# Reading a mixed surface: designing a minibinder for a regulator of ribonuclease activity B domain protein

The target is a Regulator of ribonuclease activity B domain-containing protein from *Rhodohalobacter barkolensis*, and the sequence shown may be just one of its domains. Its binding site poses three chemical problems at once. Two helices present a greasy surface of isoleucine, leucine and phenylalanine. Beside them, a strand offers its backbone for pairing, with acidic and polar side chains along it. Then comes a polar loop of serine, cysteine, aspartate and histidine, close to a tryptophan and a tyrosine. A binder must bury oil in one place and satisfy hydrogen bonds and charge in another.

The binder is an 84-residue minibinder. The structures and binding effects described here are plausible, but all of them are computed, not measured.

Target sequence: MKESPMDPIITNINREILEFIEQLDSDPDVERIITFWFYSNSEENIYRLAHHLQELSMKIGYCGKSCSDTHKYILISIKRLRPKIEMMNNLCTYFNEIAGRYDVAYDGWETQVEP

Starting binder sequence: RIILVEVTVIRNGVRTTETVELPSLLDLPIIPHPSIRQLAEALDAEAEAEDDARARRRVTLLSGRTADGDPVVVAIRILEVRRR

Folding the sequences together gives this model.
């Protein structure tokens, strides 16, 4: 449906988090485990998205009930990559678009760094 | 137990950092991030592991949006876990 350019919310938040990572880490080219977080109140829709992501060879870390006050179900998918700004912008835009196709909300991503 | 945790919130280009002492990460002050409760449960379990000293050196970074739709980054670092 949408042919829009990248959502500025996605690009702004990615810039913020990657600038923070750079301040913490002396090696910006390290591959990291990145988790991507999705929410839905529809069990069917979130499992359909999980199956689709598995068909794209993504690892599913968890799909089930959430602790959120606003959404009953959570999906956490996992990808190992070097979180460069262009890559993250493209991936987060893609995840936001594909989640929308399943009426699932894409929230954001998580990673761990050692300073 | 007492958990010493450093919490950084980046919102609207403003970074704030606080260090708090809590019996459980489930007691973290309300941070307007939909995933914080889910993350707090996982990190609280890590804090119970006595032989996970490397986890206490890691910073967990989570991106997302507030309930109002504003972009937010939350960074959580467990600095110390004390047993009574």
């Amino acid at each position: 449906m949408k042919e829009s350019p990248m959502d500025p919310i996605i690009t702004n938040i990615n810039r913020e988090i990657l600038e923070f990572i750079e301040q913490l880490d002396s090696d910006p080219d390290v591959e990291r485990i990145i988790t991507f977080w999705f929410y839905s109140n529809s069990e069917e829709n979130i499992y359909r998205l999980a199956h689709h992501l598995q068909e794209l060879s993504m690892k599913i870390g968890y799909c089930g009930k959430s602790c959120s006050d606003t959404h009953k179900y959570i999906l956490i998918s996992i990808k190992r990559l070097r979180p460069k700004i262009e890559m993250m912008n493209n991936l987060c835009t893609y995840f936001n678009e594909i989640a929308g196709r399943y009426d699932v909300a894409y929230d954001g991503w998580e990673t761990q760094v050692e300073p | 137990r007492i958990i010493l945790v450093e919490v950084t919130v980046i919102r609207n280009g403003v970074r704030t950092t606080e260090t708090v002492e809590l019996p459980s990460l489930l007691d973290l002050p309300i941070i307007p991030h939909p995933s914080i409760r889910q993350l707090a449960e996982a990190l609280d379990a890590e804090a119970e592991a006595e032989d996970d000293a490397r986890a206490r050196r890691r910073v967990t970074l989570l991106s997302g949006r507030t309930a109002d739709g504003d972009p937010v980054v939350v960074a959580i670092r467990i600095l110390e876990v004390r047993r009574r």

In the starting model, the binder's third strand (Val59 to Ser63) pairs with the target's strand from Trp109 to Val113. Its fourth strand covers the target's helices, and its second helix sits over the loop around the target's Cys67. Each design below changes the current lead, which at first is the starting binder.

## 1. T8L + S35A + R37Y + V59L

Binder Thr8 packed against the target's Phe20. Ser35, on the second helix, touched the target's Trp37 and hydrogen-bonded to its Tyr39 and Asp107. Arg37 only grazed the target's Cys67. Val59 lay against the target's Leu24 and Pro115 while its backbone paired with Val113.

What these four mutations produce, where the target is concerned, is much weaker predicted binding. The lead was kept. The model gave no reliable placement for the variant, so its new contacts can't be read. One plausible factor is S35A, since alanine's side chain cannot hydrogen-bond to Tyr39 or Asp107.

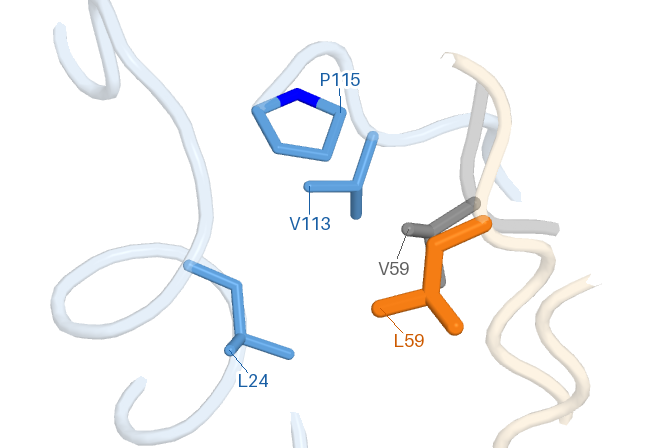
Close-up of V59L, with the old side chain in gray, the new one in orange and the target's Leu24, Val113 and Pro115 in blue. Only one of the repeated predictions is pictured each time, with dashes for its possible hydrogen bonds; the discussion ignores those that don't recur across predictions.

## 2. R57K + L61Q

Binder Arg57 sat at the fringe, near the target's Val113, Glu114 and Pro115. Leu61 was central: it packed on the target's Ile17, Phe20, Ile21 and Val113, and its backbone paired with Thr111.

Following R57K + L61Q, the complex with the target is predicted to be far less stable, so the lead stayed. Lys57 kept the same marginal contacts. Gln61 kept the backbone pairing but packed only on Ile17. The likely reason is polarity: glutamine is a poor fit for a greasy pocket.

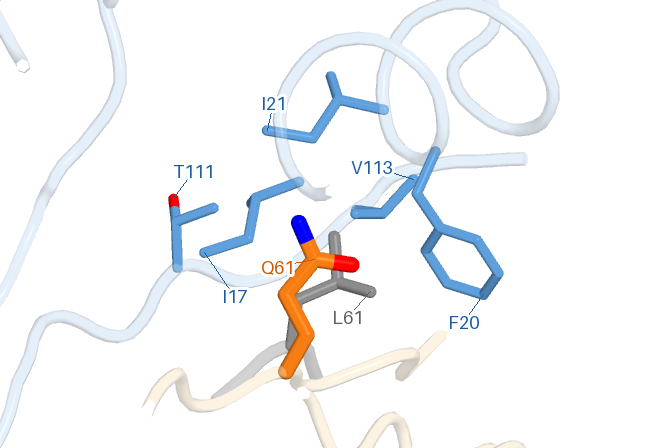
Close-up of L61Q, with the target's Ile17, Phe20, Ile21, Thr111 and Val113 drawn.

## 3. P34A + L61R + L62K + P71K

Here Leu61 changed again, this time to arginine. Its neighbor Leu62 packed on the target's Trp37 and Glu110. Binder Pro71 covered the target's Ile9 and Ile13, and Pro34 skimmed its Tyr39, Ser68 and Asp107.

P34A + L61R + L62K + P71K makes predicted binding much weaker, and the lead did not change. No trustworthy pose came out, so the contacts cannot divide the blame. Placing charge at Leu61 and Pro71, both against hydrophobic target residues, probably hurt.

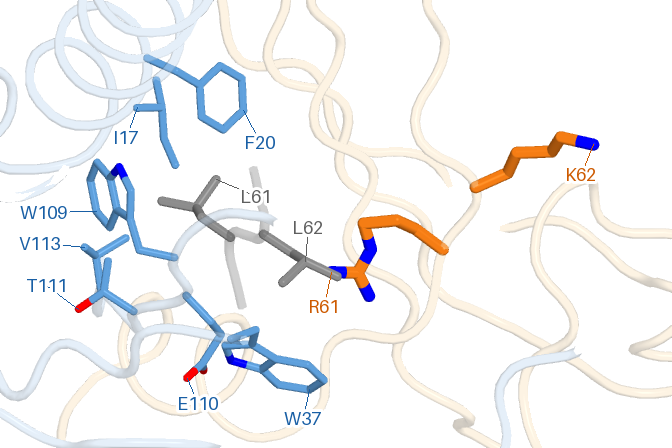
Close-up of L61R and L62K, laid onto the earlier design's pose, with the target's Ile17, Phe20, Trp37, Trp109, Glu110, Thr111 and Val113 drawn.

## 4. P34K + L39Y + R57F + V73M

Binder Pro34 and Arg57 were both peripheral, as before. Leu39, on the second helix, lightly met the target's Trp37. Val73, on the fourth strand, packed on the target's Ile13 and Ile17.

Of the two, the current lead and this variant, the better predicted binder of the target is the lead, by a plain margin. Yet the variant gained contacts. Lys34 formed a salt bridge with Asp107, and Tyr39 of the binder packed on Trp37 and hydrogen-bonded to Glu110. Phe57 stayed marginal, while Met73 traded Ile13 for Phe20. The new contacts do not explain the loss.

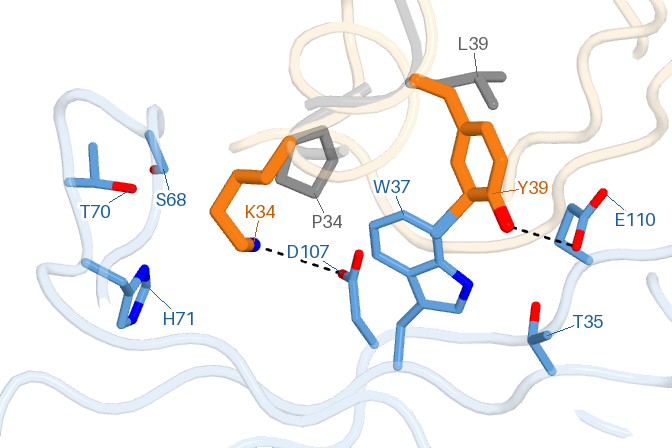
Close-up of P34K and L39Y, with the target's Thr35, Trp37, Ser68, Thr70, His71, Asp107 and Glu110 drawn.

## 5. Q38D + S63T

Binder Gln38 packed on the target's Trp37, Cys67 and Ile74, and its side chain hydrogen-bonded to the backbone of Cys67. Ser63, on the third strand, was bonded to the backbone of the target's Trp109 through both its own backbone and its side chain.

The complex between the target and the Q38D + S63T variant is predicted to bind more tightly than the lead. Both mutations were carried forward. Asp38 hydrogen-bonded to the target's Tyr39 and to the backbones of Cys67 and Ser68. Thr63 kept the bonds to Trp109 and added packing on Ile13 and Ile17, probably because threonine carries an extra methyl group.

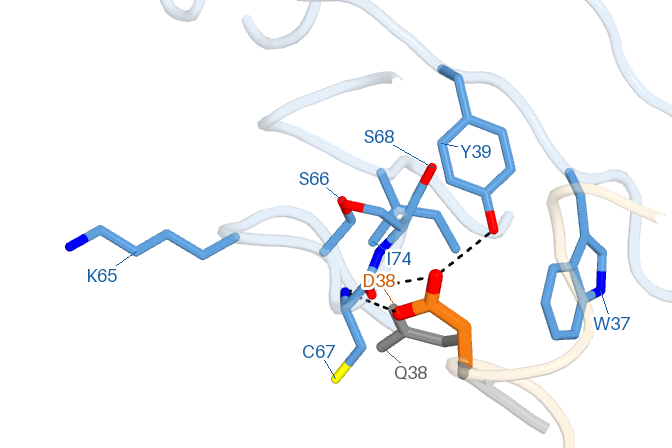
Close-up of Q38D, with the target's Trp37, Tyr39, Lys65, Ser66, Cys67, Ser68 and Ile74 drawn.

## 6. H33R + L39M + E41L + R65L

Binder His33 sat near the target's Asp107. Leu39 now packed on Trp37, Glu41 on Cys67, and Arg65 on Ile9.

What this set produces, where the target is concerned, is weaker predicted binding, and the lead stood. Arg33 did gain a salt bridge with Asp107, and Met39 reached Glu110 as well as Trp37. Leu41 still touched Cys67. Against that, Leu65 mostly lost Ile9, Ser35 lost its hydrogen bond to Tyr39, and Leu62 came away from Trp37. Those losses may have outweighed the added charge pair.

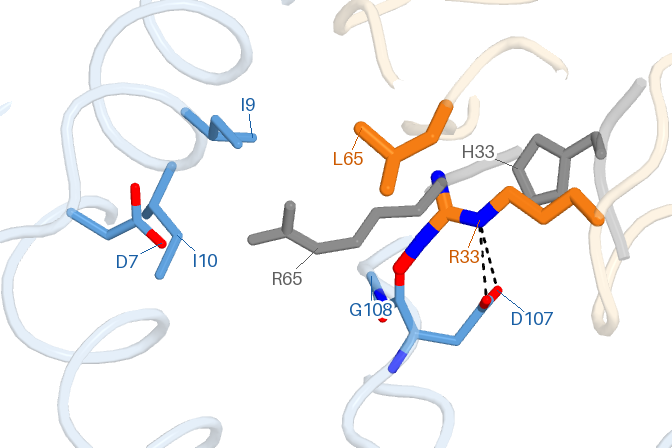
Close-up of R65L and H33R, with the target's Asp7, Ile9, Ile10, Asp107 and Gly108 drawn.

## 7. R54N + R58Q + T60I + V72A

Binder Arg54 had no steady contact with the target, and Val72 only brushed its Ile13. Arg58 and Thr60 both packed on and hydrogen-bonded to the target's Gln112, and Thr60 also packed on Glu110.

Following these four mutations, the complex with the target is predicted to be far less stable. None was adopted. Gln58 was left with glancing contacts, and Ile60 kept only Glu110. Isoleucine's side chain cannot hydrogen-bond, which probably cost the link to Gln112, though the design does not separate T60I from the rest.

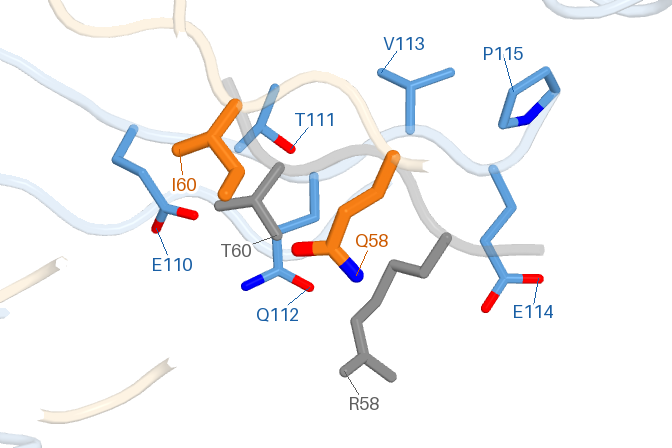
Close-up of T60I and R58Q, with the target's Glu110, Thr111, Gln112, Val113, Glu114 and Pro115 drawn.

## 8. R54L + V73L

Arg54 of the binder still had no steady contact. Val73 still packed on the target's Ile13 and Ile17.

R54L + V73L makes predicted binding weaker, so the lead was retained. Leu54 touched nothing on the target. Leu73 gave up Ile13 for Phe20, the same exchange Met73 had made in the fourth design, and Thr63 lost its packing on Trp109. A larger side chain at 73 may simply be too big to keep the original contacts.

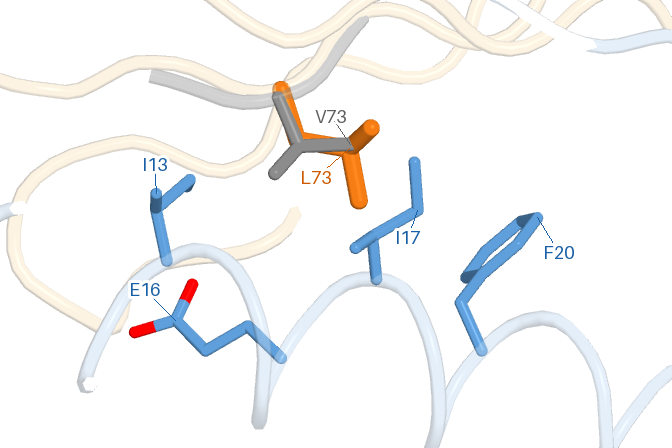
Close-up of V73L, with the target's Ile13, Glu16, Ile17 and Phe20 drawn.

## 9. R37Q + R58Q

In the current lead, binder Arg37 packed on the target's Cys67 and formed a salt bridge with Asp69. Arg58 packed on and hydrogen-bonded to Gln112.

Of the two, the current lead and the R37Q + R58Q variant, the better predicted binder is neither: they came out about level, and the lead was left as it was. Gln37 merely skirted Ser68 and Asp69, while Gln58 kept its packing on Gln112. The backbones of Pro34 and Ser35 gained hydrogen bonds to Tyr39, which may have offset the lost charge pair.

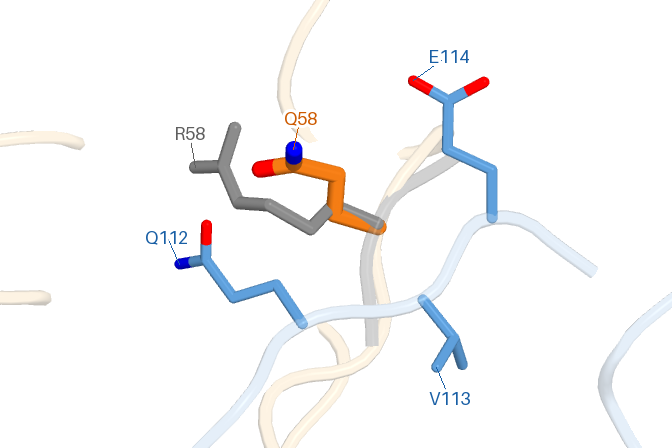
Close-up of R58Q, with the target's Gln112, Val113 and Glu114 drawn.

## 10. I10M + P34L + R37E + R58K

Binder Ile10 barely reached the target's Glu16, and Pro34 made only light contact with the loop. Arg37 had its salt bridge with Asp69, and Arg58 its hydrogen bond to Gln112.

The complex between the target and this variant is predicted to bind more tightly than the lead, and all four mutations were carried forward. Met10 packed on Glu16 and Phe20, and Leu34 on Tyr39 and Thr70. Glu37 packed on Cys67 and Ser68 but sat near Asp69, a like charge. Lys58 touched its neighbors only lightly, while Arg57 gained a salt bridge with Glu114. The added packing by Met10 and Leu34 probably helped, as both are larger hydrophobic side chains in contact with the target.

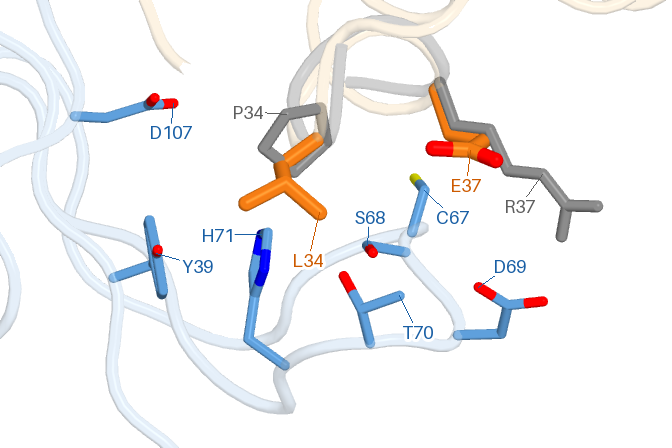
Close-up of P34L and R37E, with the target's Tyr39, Cys67, Ser68, Asp69, Thr70, His71 and Asp107 drawn.

## 11. D38N + V59G + P71T + V72L

Binder Asp38 now hydrogen-bonded to the target's Ser66 and to the backbone of Cys67. Val59 packed on Leu24 and Pro115, Pro71 covered Ile9 and Ile13, and Val72 was marginal.

What these mutations produce, where the target is concerned, is much weaker predicted binding, and the lead was unchanged. With no dependable pose, the contacts are silent. Glycine at 59 has no side chain to cover Leu24 and Pro115, which is one likely contributor.

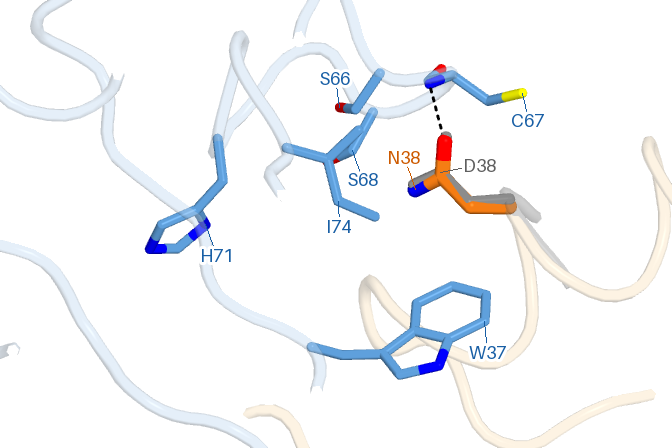
Close-up of D38N, with the target's Trp37, Ser66, Cys67, Ser68, His71 and Ile74 drawn.

## 12. L34F + L39K + E41L + R57Y

Binder Leu34 packed on the target's Tyr39 and Thr70, Leu39 on Trp37, and Glu41 on Cys67. Arg57 held its salt bridge with Glu114.

Following this set, the complex with the target is predicted to be far less stable, and the lead held. Phe34 left Tyr39 and Thr70 for Asp107. Lys39 gained a salt bridge with Glu110, but Ser35 and Asp38 both lost their packing on Trp37. Tyr57 cannot replace arginine's positive charge beside Glu114, a likely part of the cost.

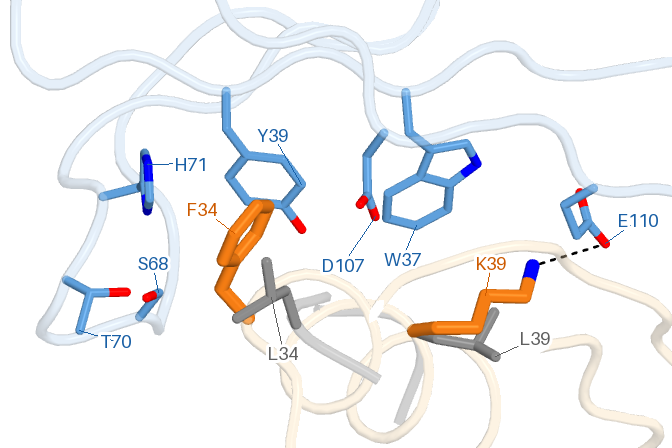
Close-up of L34F and L39K, with the target's Trp37, Tyr39, Ser68, Thr70, His71, Asp107 and Glu110 drawn.

## 13. L39I + E46Y + V73A

Binder Leu39 packed on the target's Trp37. Glu46, further along the same helix, hydrogen-bonded to Gln112. Val73 packed on Ile13 and Ile17.

L39I + E46Y + V73A makes predicted binding stronger, and all three mutations joined the lead. Ile39 stayed on Trp37, and Ala73 kept both isoleucines. Tyr46 lost the bond to Gln112 and only neared Glu114. Elsewhere, the backbones of Gly13 and Leu34 gained hydrogen bonds to Glu16 and Tyr39. Alanine's small size may suit the close approach at 73, where the larger leucine and methionine had lost Ile13.

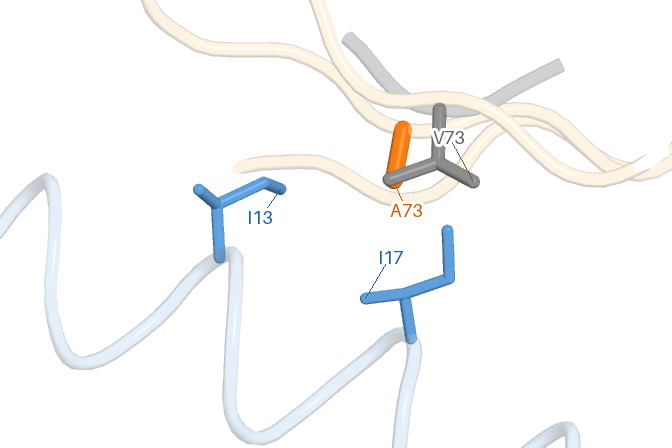
Close-up of V73A, with the target's Ile13 and Ile17 drawn.

## 14. M10I + T63A

This design returned position 10 to isoleucine. Binder Met10 had packed on the target's Phe20. Thr63 packed on Ile17 and Trp109 and was bonded to the Trp109 backbone through both backbone and side chain.

Of the two, the current lead and the M10I + T63A variant, the better predicted binder is the lead, by a wide margin. Ile10 shifted from Phe20 to Glu16. Ala63 kept the backbone pairing but lost Ile17 and the side-chain hydrogen bond, as expected for a side chain with no hydroxyl.

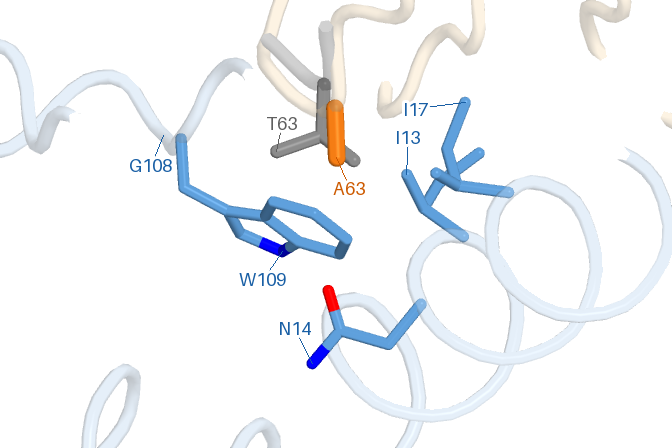
Close-up of T63A, with the target's Ile13, Asn14, Ile17, Gly108 and Trp109 drawn.

## 15. K58R + R77H

Binder Lys58 packed on the target's Gln112. Arg77 had no steady contact with the target.

The complex between the target and the K58R + R77H variant is predicted to bind about as tightly as the lead, which was not replaced. Arg58 gained a hydrogen bond to Gln112 and a salt bridge with Glu114, while Val59 lost its packing on Pro115. His77 touched nothing. The gains may have been offset by that loss, or may count for little at this edge.

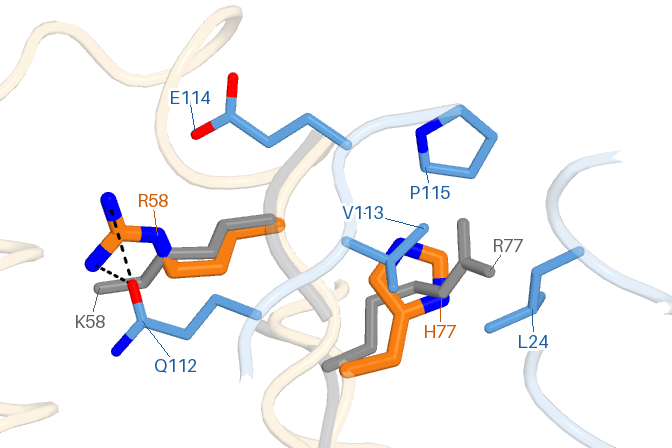
Close-up of K58R and R77H, with the target's Leu24, Gln112, Val113, Glu114 and Pro115 drawn.

## 16. R15Y + H33Y + L61S + P71L

Binder Arg15 packed on the target's Phe20 and hydrogen-bonded to Gln23. His33 had no steady contact. Leu61 packed on Ile17, Phe20, Ile21, Leu24, Thr111 and Val113, and Pro71 on Ile9 and Ile13.

What this set produces, where the target is concerned, is much weaker predicted binding, and the lead stayed in place. The variant had no reliable pose. Serine is small and polar, so L61S probably gave up much of the greasy contact.

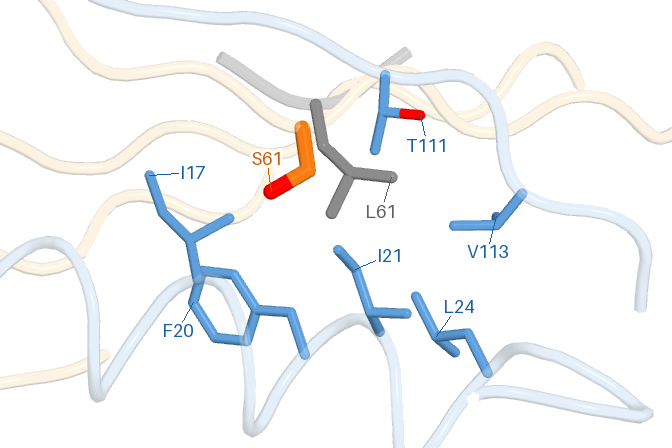
Close-up of L61S, with the target's Ile17, Phe20, Ile21, Leu24, Thr111 and Val113 drawn.

## 17. L34P + D38E

This design put proline back at position 34. Binder Leu34 packed on the target's Tyr39, His71 and Asp107, with a backbone hydrogen bond to Tyr39. Asp38 hydrogen-bonded to Tyr39 and to the backbone of Cys67.

Following L34P + D38E, the complex with the target is predicted to be far less stable, so the lead was kept. Pro34 lost the backbone bond and Asp107. Glu38 kept its bond to Cys67 but swapped Tyr39 for Ser66. Glutamate has the same charge as aspartate, so its extra length is a likely problem.

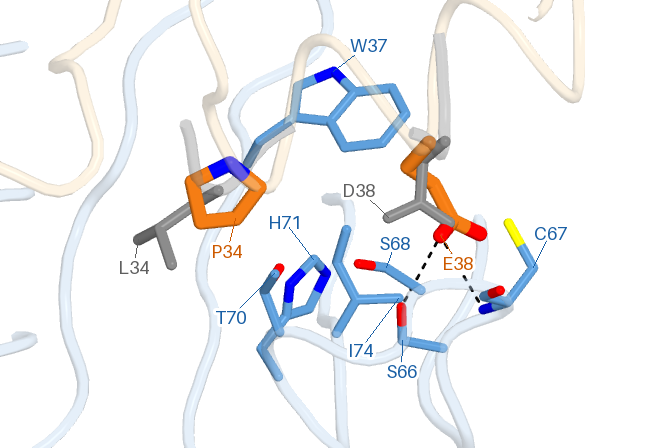
Close-up of D38E and L34P, with the target's Trp37, Ser66, Cys67, Ser68, Thr70, His71 and Ile74 drawn.

## The best design

The overall best was the thirteenth design, predicted to bind far better than the starting binder. It carries I10M + P34L + R37E + Q38D + L39I + E46Y + R58K + S63T + V73A.

Final binder sequence: RIILVEVTVMRNGVRTTETVELPSLLDLPIIPHLSIEDIAEALDAYAEAEDDARARRKVTLLTGRTADGDPVAVAIRILEVRRR

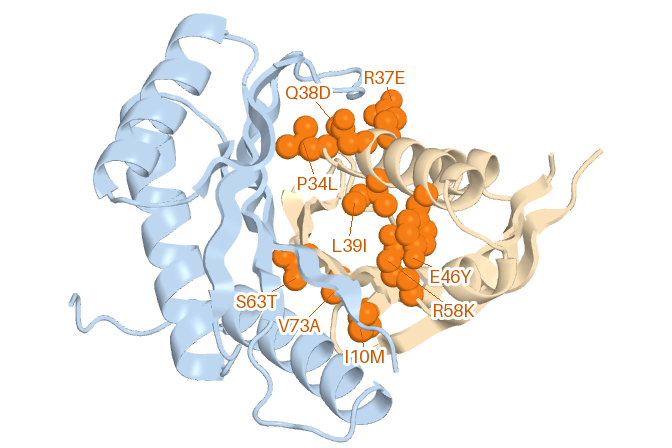
The whole final complex, with the target in pale blue, the binder in pale orange and the side chains that differ from the start shown as orange spheres.

## What this target wants from a binder

The predictions favor a greasy core on the binder's third and fourth strands. Position 61 should stay a large hydrophobic residue: glutamine, arginine and serine each appeared in a much weaker design, though never alone. Position 71 is best left as proline, since lysine, threonine and leucine all came in designs that fell far behind. Position 73 favors a small side chain that keeps the target's Ile13 and Ile17. Position 63 favors threonine, which combines backbone hydrogen bonding with a little grease, and position 59 favors valine over leucine or glycine.

On the second helix, the predictions favor a short acidic side chain at 38, facing the target's Tyr39 and the loop at Cys67. Asparagine and glutamate there both came with large losses, again alongside other mutations. Position 39 favors a compact aliphatic residue against Trp37, and 34 favors leucine over proline, phenylalanine, lysine or alanine. Position 37 is less clear: glutamate belongs to the best design despite sitting near the target's Asp69.

Position 58 is forgiving, with arginine, lysine and glutamine all appearing in designs of similar standing. What to avoid is polarity or charge in the greasy core, bulk at 73, and trust in a new salt bridge at the rim as sufficient: several designs gained one and were still predicted to bind more weakly.